Target, a NUDIX hydrolase from Pseudonocardiaceae: MARLEHYQNPAAPKADSIVVEVAAFVLDADGRLLMVRRSVNDHLYALPGGVQEVGETVSVAAVRRTAAETGVDIAVSGLIGVYSDPEHVVEFSGGAVRQEFSVCFRGRPIGGELRTSADGNVEVLWVDRSLLPELTIHPSVRLRIQHGFDERAGSYFA

Starting minibinder, 66 residues: MSLVDRVRELLARGEPREAYRAFLDYVDDGGDTADARRAKAVLDRYADEQKAKGYNVVLDWDDDDD

The site centered on the target's N-terminal strand, which paired with the binder's strand. The binder's second helix lay against target residues 91–95, its third helix met target Val40, and its acidic tail reached target arginines. All structures and binding effects here were computed, and experiments might tell a different story. Each step edited the baseline, the best binder up to that point.

In step 1, Leu24→Ala, Tyr55→Trp and Asp63→Asn made the binder far less likely to bind, by the model. Leu24, in the second helix, had nestled among target Ala2, Arg3, Glu91, Phe92 and Ser93. Alanine probably left that space underfilled, though no reliable complex emerged to show it.

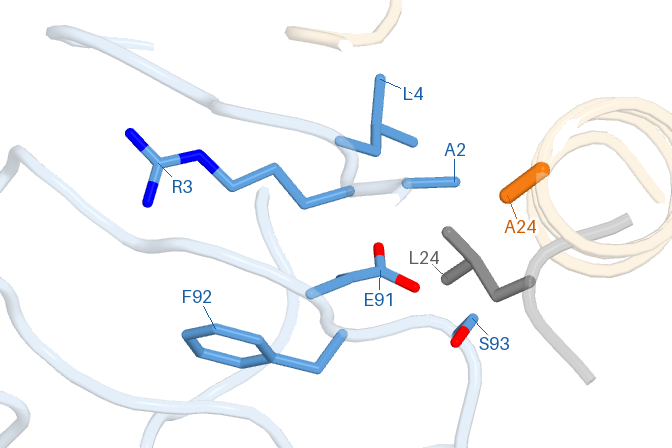
Binder Leu24→Ala near target Ala2, Arg3 and residues 91–93, with the old side chain gray, the new one orange and target residues blue. These views use one predicted model apiece and draw its polar contacts as dashes; the description keeps to bonds found in a majority of the models.

Step 2, Phe23→Tyr, Leu24→Lys and Trp61→Phe, was predicted to diminish binding sharply. All three positions had touched target Ala2, and Trp61, on the strand, also met target Val40. The placement became uncertain, perhaps because a charge entered a snug spot while a neighboring ring shrank.

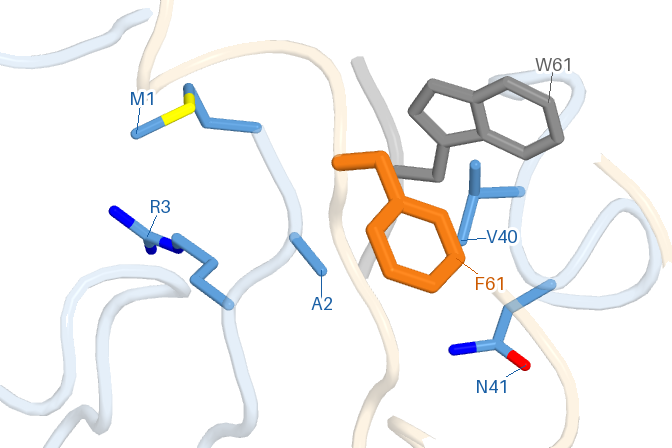
Binder Trp61→Phe near target Ala2, Val40 and Asn41.

With Arg17→Gln, Tyr20→Phe and Lys40→Arg in step 3, predicted affinity fell steeply. Arg17, in the second helix, had formed a salt bridge with target Glu91, which neutral glutamine cannot do. Tyr20 had rested on target Leu4, and Lys40 on target Val40. Without a dependable structure, the cause stayed open.

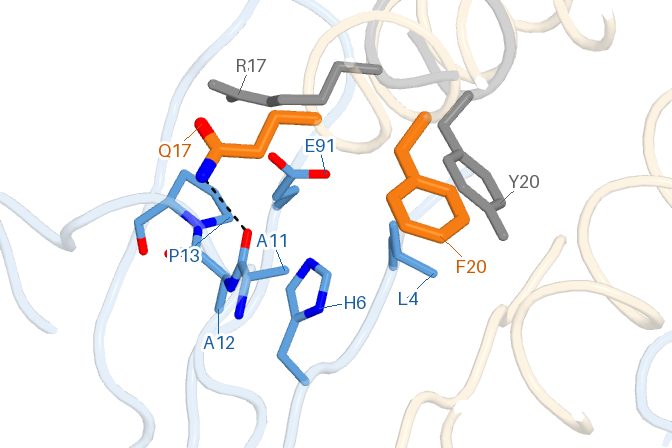
Binder Arg17→Gln and Tyr20→Phe near target Leu4, Pro13 and Glu91.

Step 4 paired Lys40→Met with Asp66→Gln, and the modelled interaction got much weaker. Methionine still touched target Val40 but could not replace lysine's hydrogen bond to its backbone. At the tail's tip, glutamine gave up salt bridges to target Arg64 and Arg65. Either loss could have mattered.

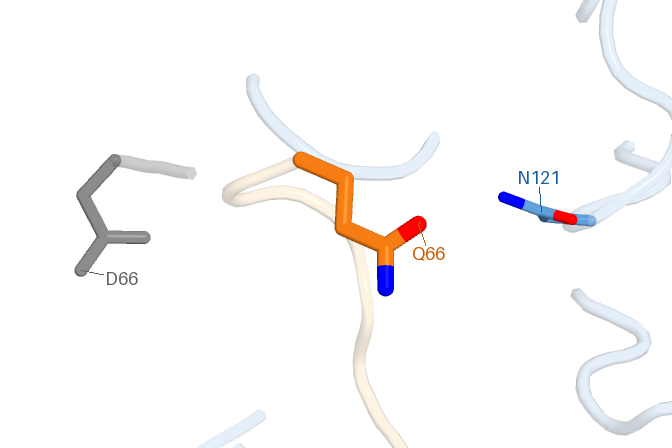
Binder Asp66→Gln near target Asn121, with the old binder overlaid on the new pose.

Asp28→Asn and Asp60→Glu, in step 5, were expected to hurt. Asn28 kept the helix's hydrogen bond to target Ser93 and added one to the backbone of target Ala2. On the strand, Glu60 retained the salt bridge to target Arg3 but lost the hydrogen bond to target Asn41 and pressed against target Glu5, plausibly an unfavorable meeting of like charges.

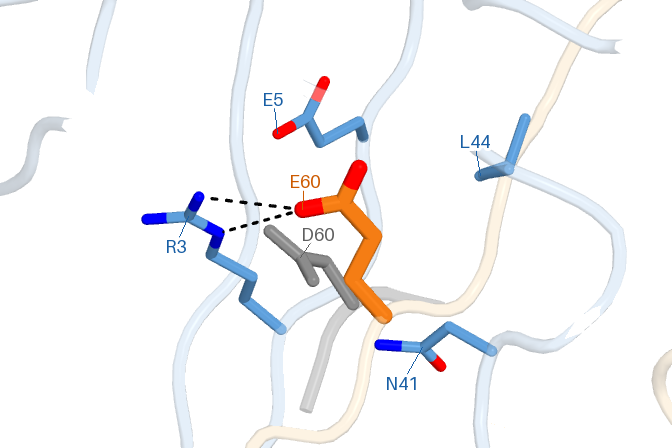
Binder Asp60→Glu near target Arg3, Glu5 and Asn41.

Step 6 brought Leu24→Phe, Lys40→Arg and Asp62→Glu, and predicted affinity dropped a long way. Asp62, just past the strand, had formed salt bridges with target Arg38 and Arg65. Each replacement kept its chemical class but grew, so crowding was a possible reason that no convincing arrangement was found.

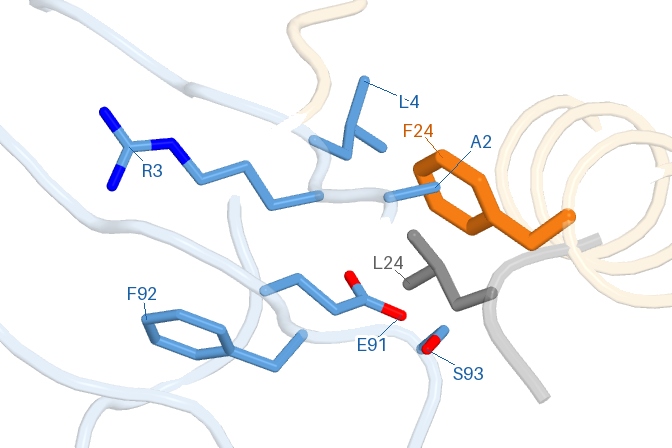
Binder Leu24→Phe near target Ala2, Arg3 and Phe92.

In step 7, Arg17→Gln, Leu24→Met and Arg37→Asp were expected to hurt badly. The charge that paired with target Glu91 was again removed, a flexible chain replaced branched leucine, and a short acid replaced the arginine lying on target Val40. The complex was too uncertain to apportion blame.

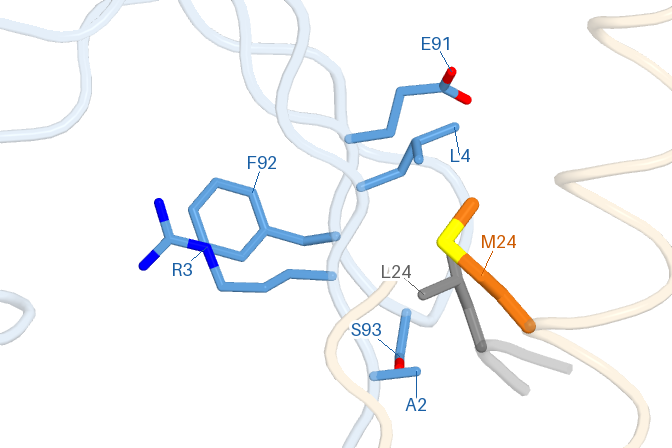
Binder Leu24→Met near target Ala2, Glu91 and Ser93.

Step 8, Asp28→Glu, Tyr55→Gln and Asp64→Tyr, was predicted to boost binding. In the tail, Tyr64 gave up salt bridges to target Arg38 and Arg115 but packed against target Val40 and Asn121, formed a backbone hydrogen bond with target Arg38, and removed a charge near target Glu69. That trade may have outweighed Glu28's lost hydrogen bond to target Ser93 and Gln55's lost contact with target Ala11. All three edits entered the baseline.

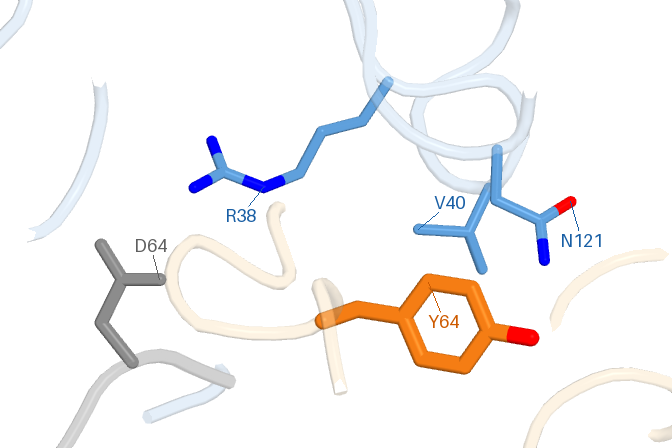
Binder Asp64→Tyr near target Arg38, Val40 and Asn121, with the old binder overlaid on the new pose.

After Arg21→His, Gln55→Tyr and Trp61→Tyr in step 9, the modelled interaction was much weaker. His21 exchanged contact with target Gly95 for a hydrogen bond to target Glu91, and Tyr55 regained target Ala11. Tyr61 held target Val40 but no longer reached target Ala2, suggesting that tryptophan's larger ring was useful for spanning the two.

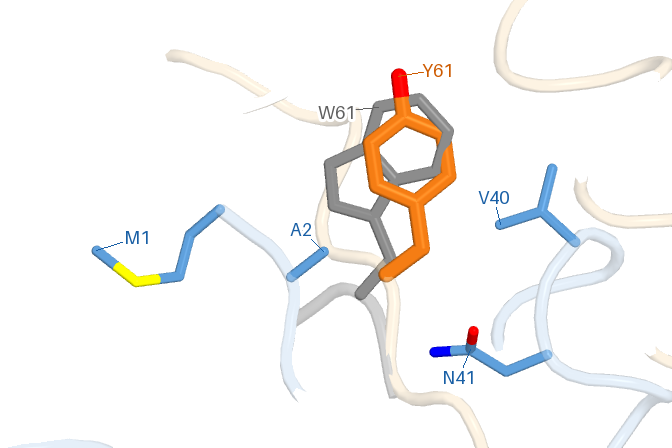
Binder Trp61→Tyr near target Ala2, Val40 and Asn41.

Step 10 tried Arg37→Lys, Lys40→Tyr and Asn56→Ser, which were predicted to diminish binding greatly. Lys37 dropped the hydrogen bonds arginine had by then made to target Ser39 and Asn121, and Tyr40 lost the one to the backbone of target Val40. Loop position 56 only grazed the target either way. The binder shifted, drawing Leu24 off target Phe92 and Trp61 off target Ala2.

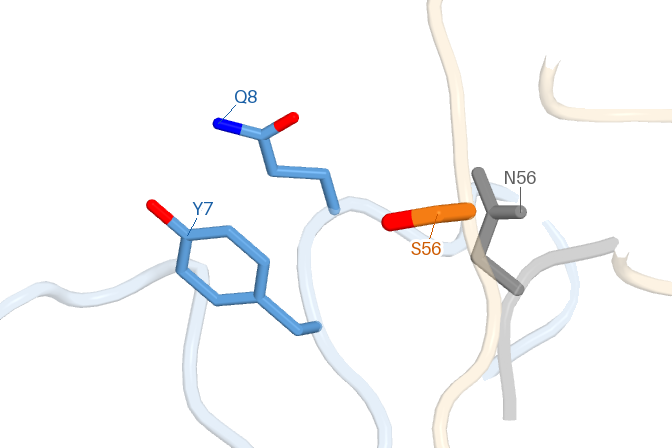
Binder Asn56→Ser near target Tyr7 and Gln8.

Asp44→His, Val57→Leu and Asp60→Glu, in step 11, left the binder much less likely to bind, by the model. Asp44 had only brushed target Val40, while Val57 had sat against target Leu4 and His6. The longer acid near target Glu5 was again a suspect, but no trustworthy structure was available to check it.

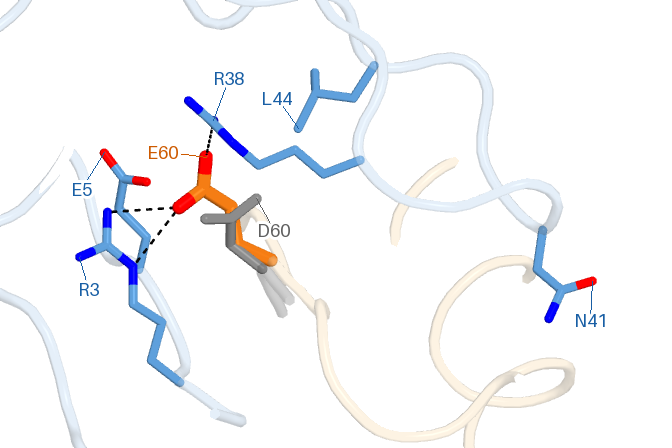
Binder Asp60→Glu near target Arg3, Glu5, Asn41 and Leu44.

With Tyr20→Phe and Asp60→Leu in step 12, predicted affinity rose. Phe20 lay on target Leu4 as tyrosine had. Leu60 kept the backbone pairing with target Arg3 and, in place of a salt bridge and a side-chain hydrogen bond, packed against target Arg3, Glu5 and Asn41. Covering those side chains without repelling target Glu5 was the likelier source of the gain, though neither edit was tested alone. Both were carried forward.

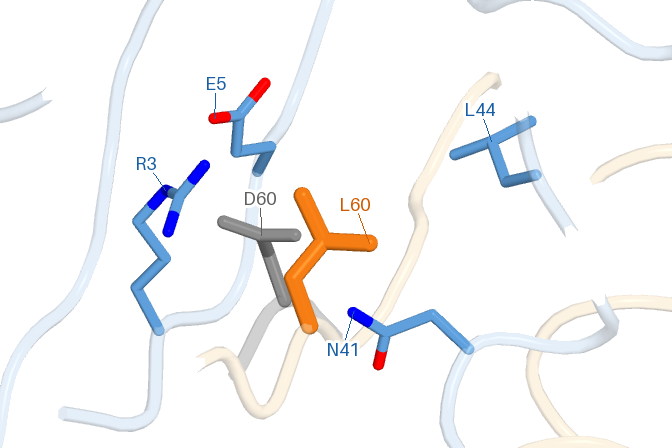
Binder Asp60→Leu near target Arg3, Glu5 and Asn41.

Step 13, Arg17→Trp, Phe23→Leu and Leu24→Ile, was expected to hurt severely, and the binder found no settled position. Arg17 had been resting on target Pro13, and Phe23 scarcely reached target Ala2. Isoleucine branches closer to the backbone than leucine and may have fitted poorly between target Ala2 and Phe92.

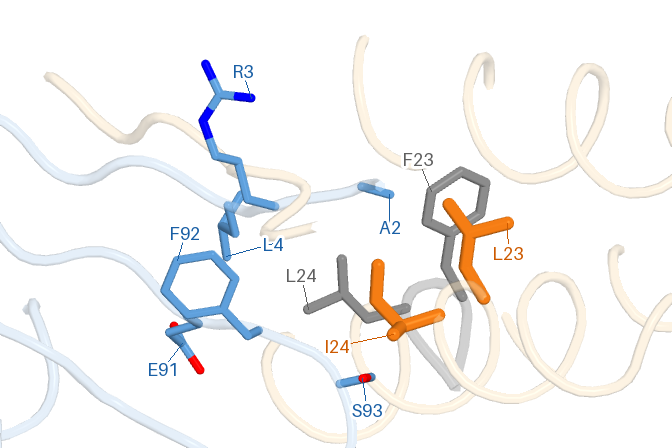
Binder Leu24→Ile and Phe23→Leu near target Ala2 and Phe92, with the variant overlaid on the earlier pose.

In step 14, Leu60→Thr and Tyr64→Asn made the modelled interaction far weaker. Thr60 kept the backbone pairing, but its side chain touched target Leu44 instead of target Arg3, Glu5 and Asn41. Asn64 moved to target Asp119 and Asn121, and both it and Lys40 left target Val40. The new polar contacts apparently did not repay the lost packing.

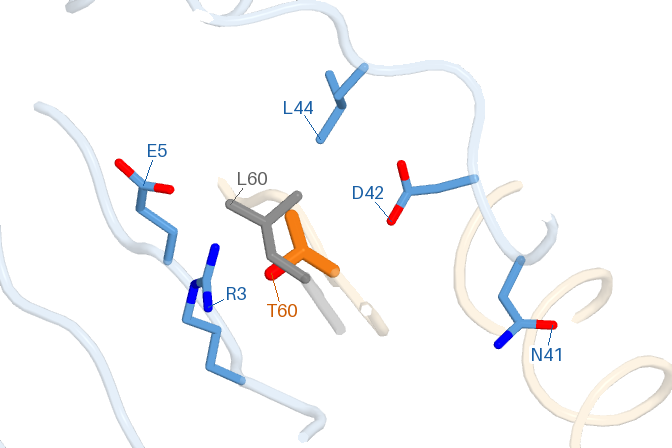
Binder Leu60→Thr near target Arg3, Glu5, Asn41 and Leu44.

Predicted affinity plunged in step 15, with Arg17→Phe, Val57→Ser and Asp62→Arg. Asp62 had been paired with target Arg3 and lay beside target Arg38, so a positive charge there probably met repulsion. Serine also offered less nonpolar surface to target Leu4. No credible complex was obtained to confirm either idea.

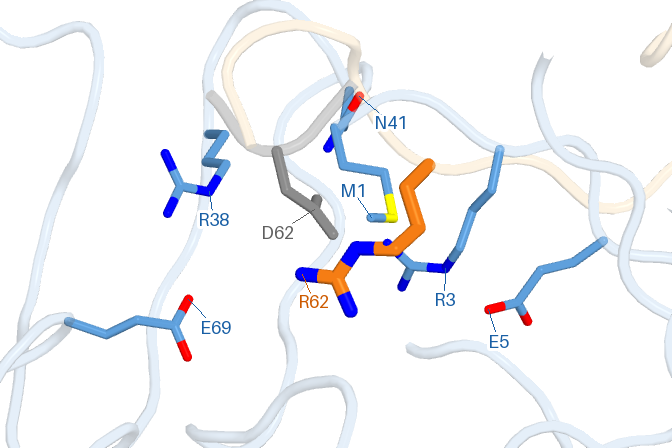
Binder Asp62→Arg near target Arg3, Arg38 and Glu69, with the variant overlaid on the earlier pose.

Step 16 combined Gly54→Arg, Leu59→Ile and Leu60→Gly and was predicted to diminish binding markedly. The binder docked differently, with Arg54 touching target Pro10 and pairing with target Glu87. Ile59 lost target Leu4, and Gly60 lost even the backbone bond to target Arg3. Flexible glycine may have destabilized the strand pairing.

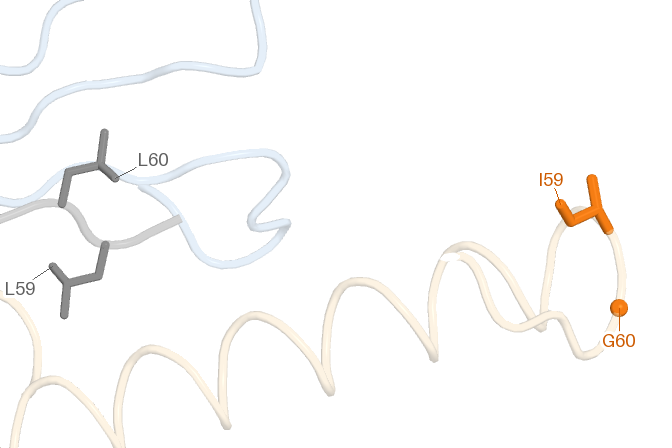
Binder Leu60→Gly and Leu59→Ile, with the old binder overlaid on the new pose and no target residue near enough to draw.

Arg37→Tyr, Val57→Met and Val58→Tyr, in step 17, were expected to help. Tyr37 stayed on target Val40, and Met57 on target Leu4 and His6. Tyr58 kept the backbone bond to target Glu5 while its ring reached target Leu44, His138 and Pro139, a plausible source of the gain. Salt bridges also returned between Arg17 and target Glu91 and between Asp62 and target Arg38. All three edits were kept.

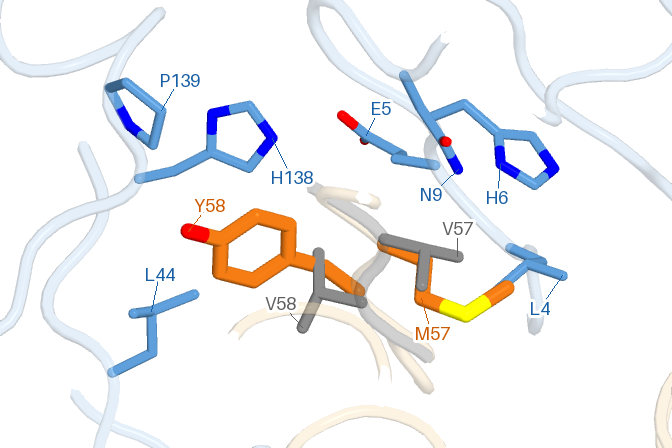
Binder Val58→Tyr and Val57→Met near target Leu4, His6, Leu44, His138 and Pro139.

That design, carrying the edits of steps 8, 12 and 17, was the best overall, with a confidently modelled interface and far higher predicted affinity than the start: MSLVDRVRELLARGEPREAFRAFLDYVEDGGDTADAYRAKAVLDRYADEQKAKGQNMYLLWDDYDD

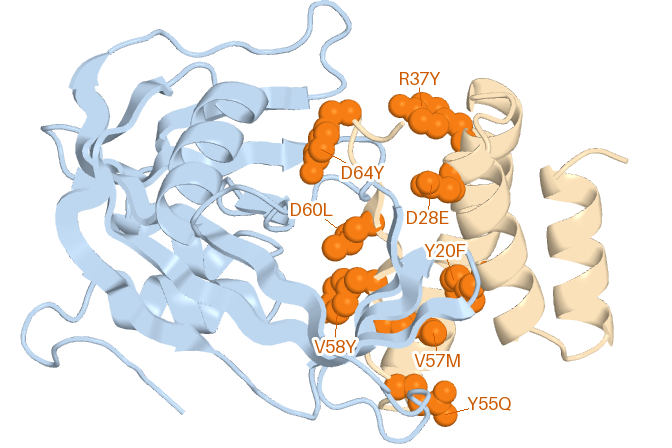
The whole final complex, with the target pale blue, the binder pale orange and side chains that differ from the start as orange spheres.

Because edits always came in groups, the preferences of single positions remained inferences. The predictions favored a binder strand paired along the target's N-terminus and lined with sizable nonpolar or aromatic side chains: Met57 and Leu59 on target Leu4, Tyr58 reaching target His138 and Pro139, Leu60 across target Arg3 and Glu5, and Trp61 spanning target Ala2 and Val40. In the helices, they favored Leu24 between the target's N-terminus and residues 91–93, with aromatic rings at 20 and 37 and Lys40 bonding to the backbone of target Val40. Charge seemed best placed where it had a partner, as with Arg17 at target Glu91 and Asp62 at target Arg3 and Arg38, while tail position 64 accepted tyrosine. The predictions argued against acidic or small residues at 60, smaller rings at 61 and a positive charge at 62, and every variant that replaced Arg17, Leu24 or Lys40 was expected to bind far more weakly.